# Designing a nanobody against a Planctomycetaceae ABC transporter

The target is an ABC transporter ATP-binding/permease protein from Planctomycetaceae, possibly a single domain of it.

Target sequence: MKIHLISDHPDLPDIEVSVDELPVVLGRSNGCDLRILDPMLSRQQCELTFHNNAVRVRDLESTNGTIVNSAQVNEAPLYPGDIITIGMANYVVSYYDDERQEDFEESYFSENSI

Starting nanobody, numbered sequentially: QVQLQESGGGLVQPGGSLRLSCAASGSIFNIVVMGWYRQTPGNQRELVATIFITGNIYYADSLKGRFTISRENAENTVYLQMNSLKPEDTAIYYCKYRIIDRYGPLYEYWGQGTQVTVSS

Predicted starting complex, target first:
Amino acid sequence: MKIHLISDHPDLPDIEVSVDELPVVLGRSNGCDLRILDPMLSRQQCELTFHNNAVRVRDLESTNGTIVNSAQVNEAPLYPGDIITIGMANYVVSYYDDERQEDFEESYFSENSI
Amino acid sequence: QVQLQESGGGLVQPGGSLRLSCAASGSIFNIVVMGWYRQTPGNQRELVATIFITGNIYYADSLKGRFTISRENAENTVYLQMNSLKPEDTAIYYCKYRIIDRYGPLYEYWGQGTQVTVSS
């Protein structure tokens, strides 16, 4: 299973991480597991963990905070459709499994049938 | 199942205006992105504009501010206001929604397309 953070900023890419690779640290610094080139992001911004059967975000004493659904958090679970604000971007939370690729294709054909 | 239906296309003279609409129906959990694309024969669909659930809007550079994307949250509807139309804007215009399913996956849905023709 992978968590997919969908960026709403044109200059910042989406973030994709396998749950098996957690915990990971997100931040501006070269020392982070996932480096994000966002000038408003802290050097060590937050950590993604897997705990209590959920992916969770934990703020790492960031300068501007880690915001989930308009609330600044120390730690929070991430559910589908949640919005994380870090740095200058918002990220919408989604999940997928590599085995769900076929389900994605079937969903594309749910538009107006001809 | 989610279905998208475009409307508002047609024939217009150069310099004219059209307003495209796209309405979504079906089992809709979280619409993340709504967008407009266009396609001319023999070419791939190209991005026109997108609007995110967060309110952020992006336009393709080639449009030079002639088009405006907007949304109606209560109706799951996106609009494209097209002003100062030129013959090179002639294309089939498609709406596209990216929707997160309640179980987590992101899906993309396309409408049928609506023809816009700007006559010389």

All structures and changes in binding described here are computed predictions that have not been confirmed by measurement.

## CDR3 and the target's strands

The first trial, L106N in the nanobody's CDR3, gives a binder predicted to be comparable to the starting design. Leu106 rests against the target's Ile6. Asparagine keeps that contact and adds hydrogen bonds to the target's His4 and Ser94, perhaps only repaying the cost of burying a polar group. The starting sequence remains the working design.

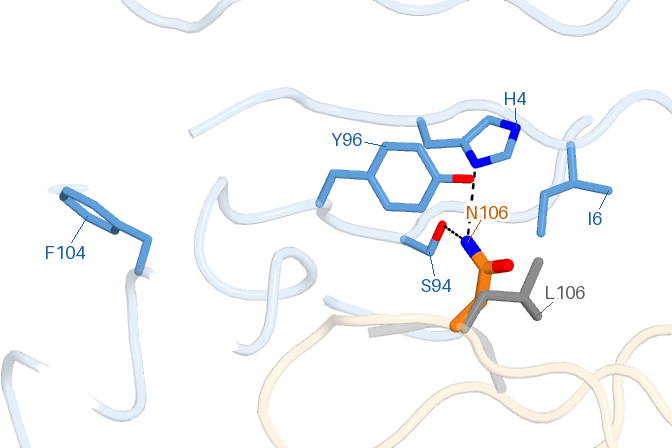
L106N near the target's His4, Ile6 and Ser94, with the old side chain in gray, the new one in orange and target residues in blue. Throughout, dashed lines are the polar contacts of just the one model drawn; the description keeps to bonds found in a majority of the models.

Calculations indicate that G104S, also in CDR3, disfavors complex formation. Gly104 makes a backbone-to-backbone hydrogen bond with the target's Tyr95. With serine the binder shifts and the bond disappears, leaving only glancing contact with the target's Tyr95 and Tyr96. The binder's Pro105 now leans on Tyr96, apparently too little compensation.

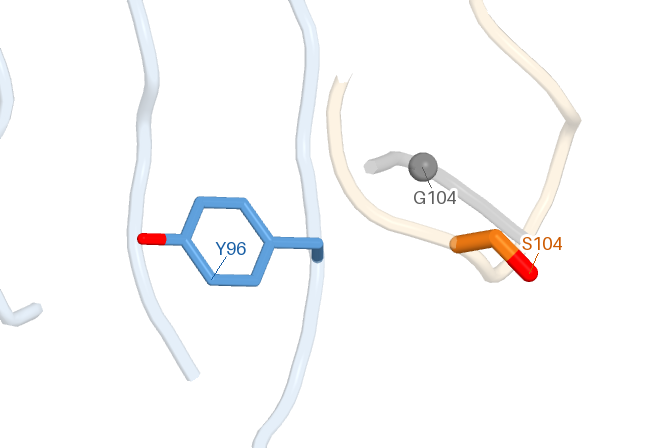
G104S beside the target's Tyr96, with the old binder overlaid on the new pose.

I100F likely makes a far poorer binder than the working design. The binder's Ile100 sits against the target's Pro80 and Ser94, and with phenylalanine no reliable binding arrangement emerges. A rigid ring may not fit where the smaller, branched side chain does.

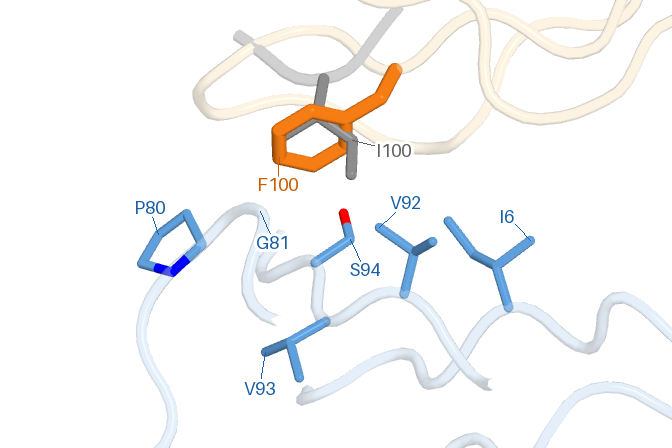
I100F among target residues including Pro80, Val92 and Ser94.

The G104M variant's predicted binding is severely impaired. The complex can no longer be modelled with confidence, so methionine's contacts are unknown. Glycine may be what lets this loop approach the target's Tyr95 backbone closely enough to bond.

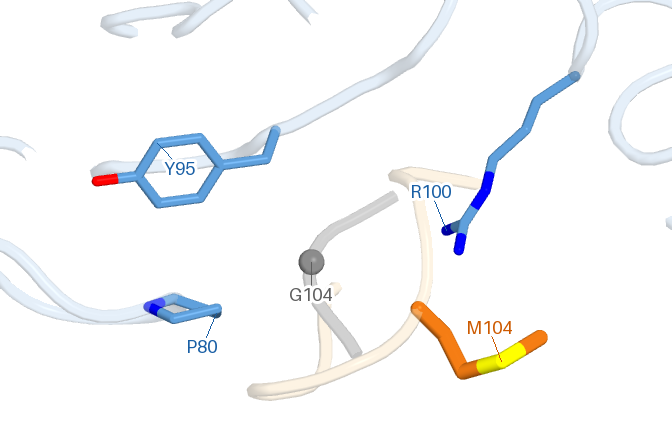
G104M overlaid on the earlier pose, near the target's Pro80, Tyr95 and Arg100.

## CDR2 and CDR3

Engineered together into the working design, Y58W and G104N are predicted to loosen binding greatly. Tyr58, in CDR2, hydrogen-bonds to the backbone of the target's Asp8 and touches Asp8 and Pro10. The variant has no dependable docked structure. Tryptophan lacks tyrosine's hydroxyl, but losing Gly104 could explain the result by itself.

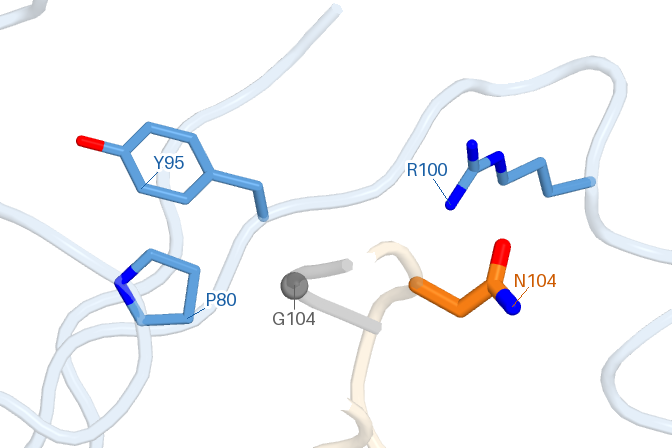
G104N overlaid on the earlier pose, near the target's Pro80, Tyr95 and Arg100.

The binder with G104F is predicted to be far weaker than the working design, and its placement on the target is again uncertain. Small polar, flexible and aromatic replacements have now all fared worse than glycine, suggesting that having no side chain is what counts.

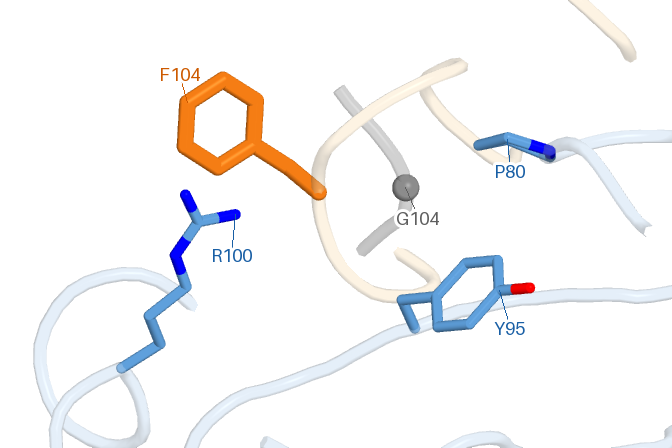
G104F overlaid on the earlier pose, near the target's Pro80, Tyr95 and Arg100.

Calculations indicate that F52V with Y103F strongly disfavors complex formation. In the working design, CDR2's Phe52 lies against the target's Asp8, while CDR3's Tyr103 only grazes the target's Pro80. The pair yields no trustworthy complex. Shrinking residue 52 could leave a gap, though the trial cannot separate this from the loss of Tyr103's hydroxyl.

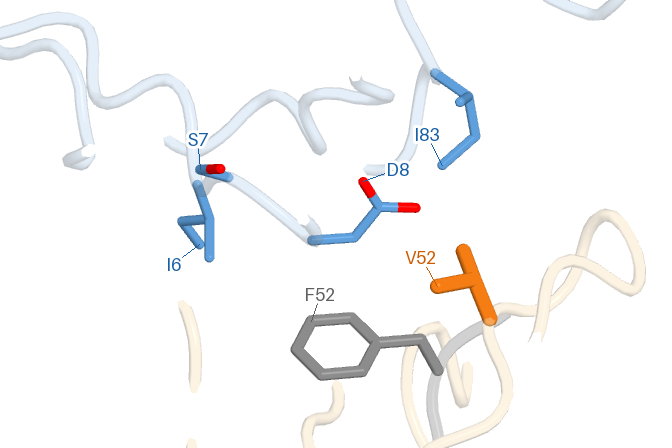
F52V near the target's Ile6, Ser7, Asp8 and Ile83.

## CDR1 and CDR3 around the target's Gly81 and Ser94

F29Y with N30I, both in CDR1, likely makes a better binder. Phe29 only skims the target's Pro80, and Asn30 its Pro80 and Gly81. Afterwards Tyr29 has no consistent target contact, but Ile30 settles against Gly81, whose exposed backbone may suit a hydrophobic neighbor. The binder also shifts, and its Gly104 gains a backbone hydrogen bond to the target's Ser94. Neither mutation is tested alone, so both share the credit and enter the working design.

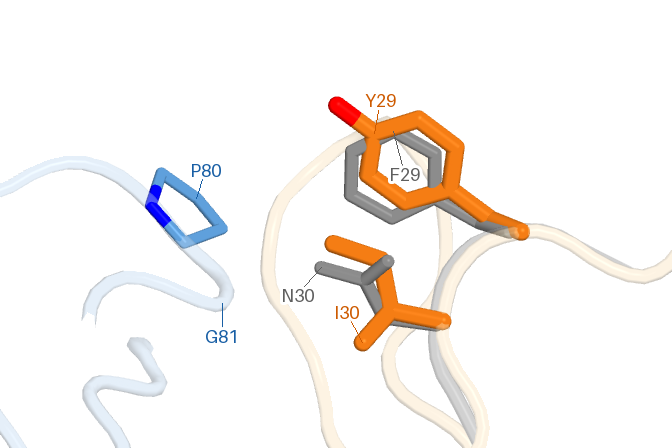
N30I and F29Y near the target's Pro80 and Gly81, with the old binder overlaid on the new pose.

Next L106N is tried on this new background, and predicted binding is improved. As before, asparagine keeps leucine's contact with the target's Ile6 and hydrogen-bonds to its His4 and Ser94. This time it also nestles against Ser94 and adds a backbone hydrogen bond to it. As the binder moves, its Tyr58 regains its hold on the target's Asp8. The CDR1 mutations may have positioned the loop to make better use of asparagine. L106N joins the working design.

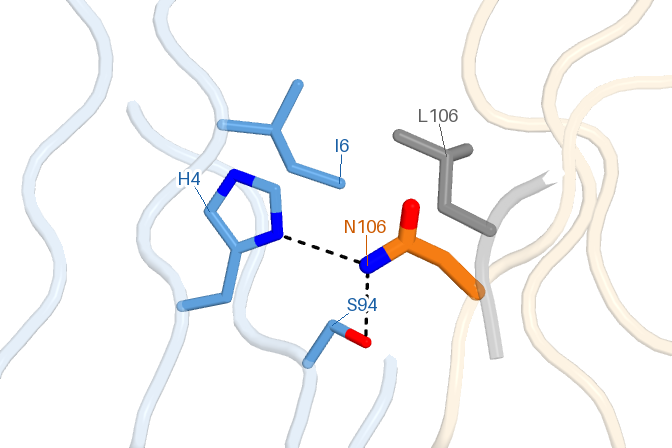
L106N with the target's His4, Ile6 and Ser94.

Engineered into this working design, G104S is predicted to loosen binding sharply. Glycine's backbone bonds to the target's Ser94 and Tyr95 vanish, and serine finds no lasting contact. The binder shifts, and nearby Asn106 loses both its contact with the target's Ile6 and its backbone bond to Ser94. More of the interface now seems to depend on this glycine.

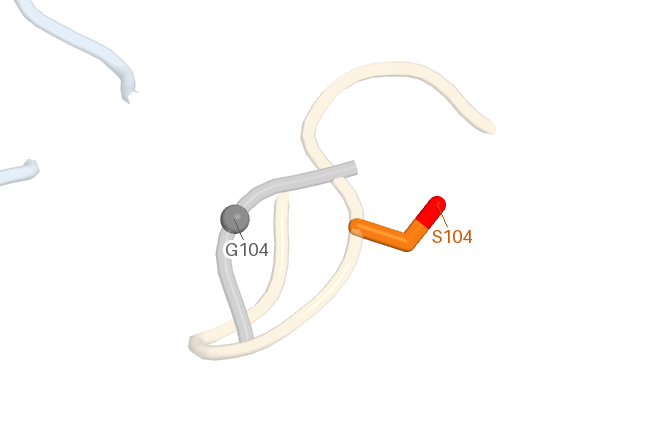
G104S, with the old binder overlaid on the new pose and no target residue close enough to draw.

## CDR2 at the target's Asp8, and the far end of CDR3

The binder with T54Q is predicted to be much weaker than the working design. Thr54, in CDR2, hydrogen-bonds to the target's Asp8 and fits against Asp8, Ile83 and Asn90. In a shifted arrangement, glutamine keeps Ile83 and Asn90 but loses Asp8. It is probably too long to place its polar group where threonine's hydroxyl sits.

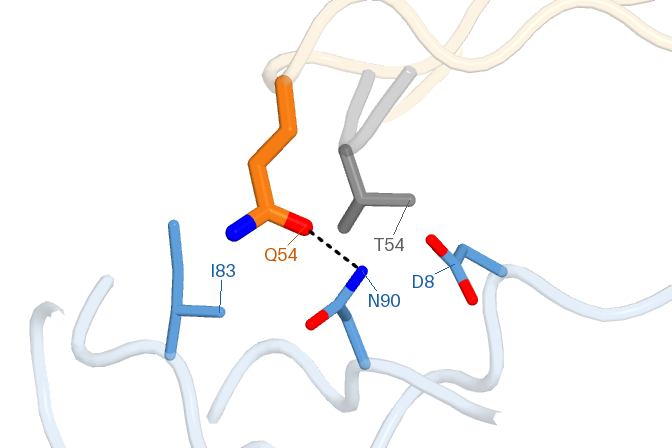
T54Q with the target's Asp8, Ile83 and Asn90.

Calculations indicate that Y107E, in CDR3, disfavors complex formation. Neither tyrosine nor glutamate touches the target consistently, so the effect looks indirect. The binder moves, its Tyr58 lets go of the target's Asp8, and its Gly104 loses the bond to the target's Ser94.

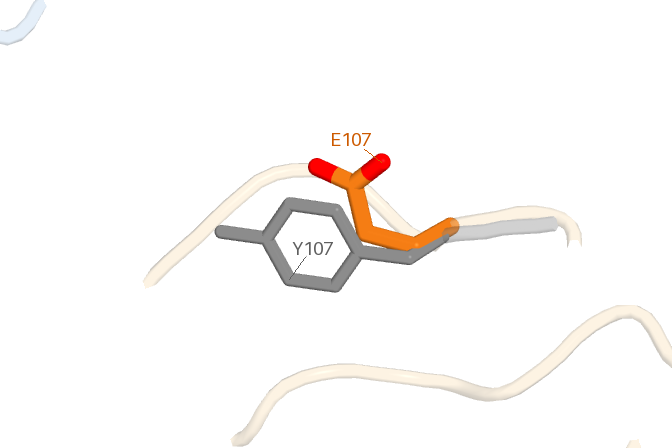
Y107E, with the old binder overlaid on the new pose and no target residue close enough to draw.

F52K with G104Y likely makes a far poorer binder, for which no convincing complex is found. Lysine might seem a natural partner for the target's Asp8, but it replaces a ring that already lies against that residue. Tyrosine, meanwhile, replaces the glycine bonded to the target's Ser94 and Tyr95. That could be enough alone, so lysine's effect stays unknown.

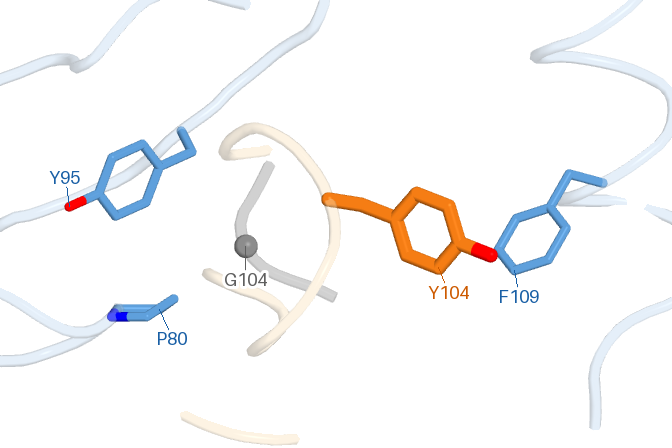
G104Y overlaid on the earlier pose, near the target's Pro80, Tyr95 and Phe109.

The T54K variant's predicted binding is heavily impaired. Despite its positive charge, lysine forms no salt bridge with the target's Asp8. It gives up threonine's contacts with Asp8 and Asn90 and touches only Ile83. As with glutamine, a long side chain seems to overshoot.

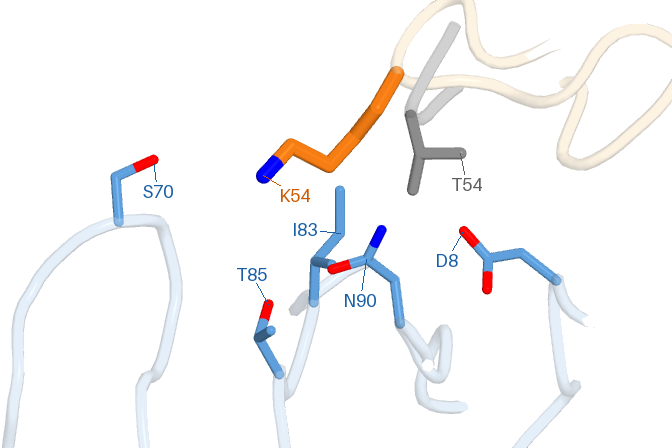
T54K among target residues including Asp8, Ile83 and Asn90.

Engineered into the working design, Y107R is predicted to loosen binding. Where tyrosine has no regular partner, arginine forms a salt bridge with the target's Asp103, and the binder's Pro105 meets the target's Arg100. But the binder shifts and loses the same Tyr58 and Gly104 contacts as with glutamate. Since opposite charges do similar harm, Tyr107 may help hold the loop in shape.

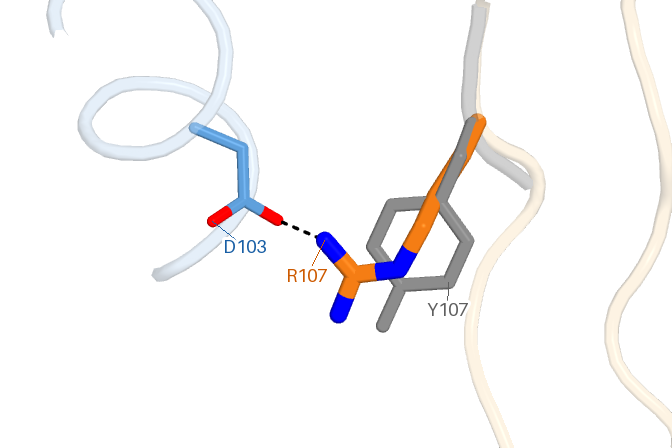
Y107R with the target's Asp103, with the old binder overlaid on the new pose.

The binder with N106F is predicted to be far weaker than the working design. Phenylalanine still touches the target's His4, Ile6 and Ser94, but all of asparagine's hydrogen bonds are gone. The binder shifts, costing Thr54 its snug fit against the target's Asp8 and Tyr58 its hold there. Bulk appears to be a poor substitute for polar pairing here.

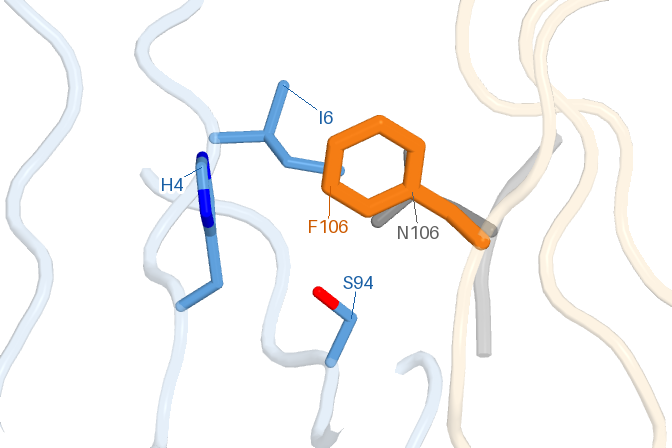
N106F with the target's His4, Ile6 and Ser94.

Calculations indicate that F52W favors complex formation. Phenylalanine rests only on the target's Asp8, whereas tryptophan spans Ile6, Ser7 and Asp8. The broader ring plausibly covers more of the target's strand while preserving the existing contact. F52W enters the working design.

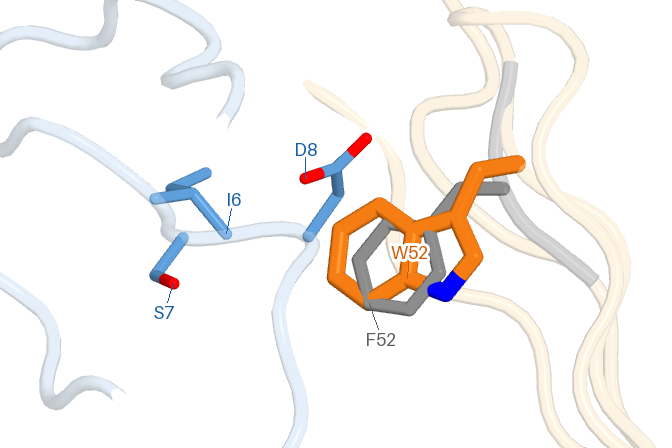
F52W with the target's Ile6, Ser7 and Asp8.

## The complete interface

The best design carries F29Y, N30I, F52W and L106N. It is predicted to bind far better than the starting nanobody, and its interface is modelled with confidence.

Final sequence: QVQLQESGGGLVQPGGSLRLSCAASGSIYIIVVMGWYRQTPGNQRELVATIWITGNIYYADSLKGRFTISRENAENTVYLQMNSLKPEDTAIYYCKYRIIDRYGPNYEYWGQGTQVTVSS

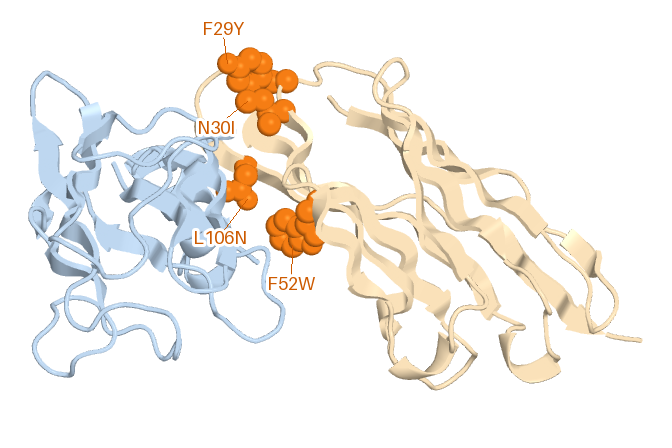
The final complex, with the target in pale blue, the binder in pale orange and the side chains that differ from the start as orange spheres.

The predictions favor a binder that holds both the target's Asp8 loop and the strands beside it. At Asp8, they favor a broad aromatic at binder position 52 and a short hydrogen-bonding side chain at 54, with Asn56 and Tyr58 supplying further hydrogen bonds.

Along the strands, they favor glycine at binder position 104 for backbone bonds to the target's Ser94 and Tyr95, and a compact amide at 106 for its His4 and Ser94. The binder's Val32, Arg98, Ile100 and Pro105 add close contact across the target's Ile6, Val92, Ser94 and Tyr96. Ile30 covers the target's Gly81, though it was only tested alongside Tyr29.

The predictions argue against any side chain at binder position 104, long ones at 54, phenylalanine at 100 or 106, and a charge in place of Tyr107, even one that makes a salt bridge.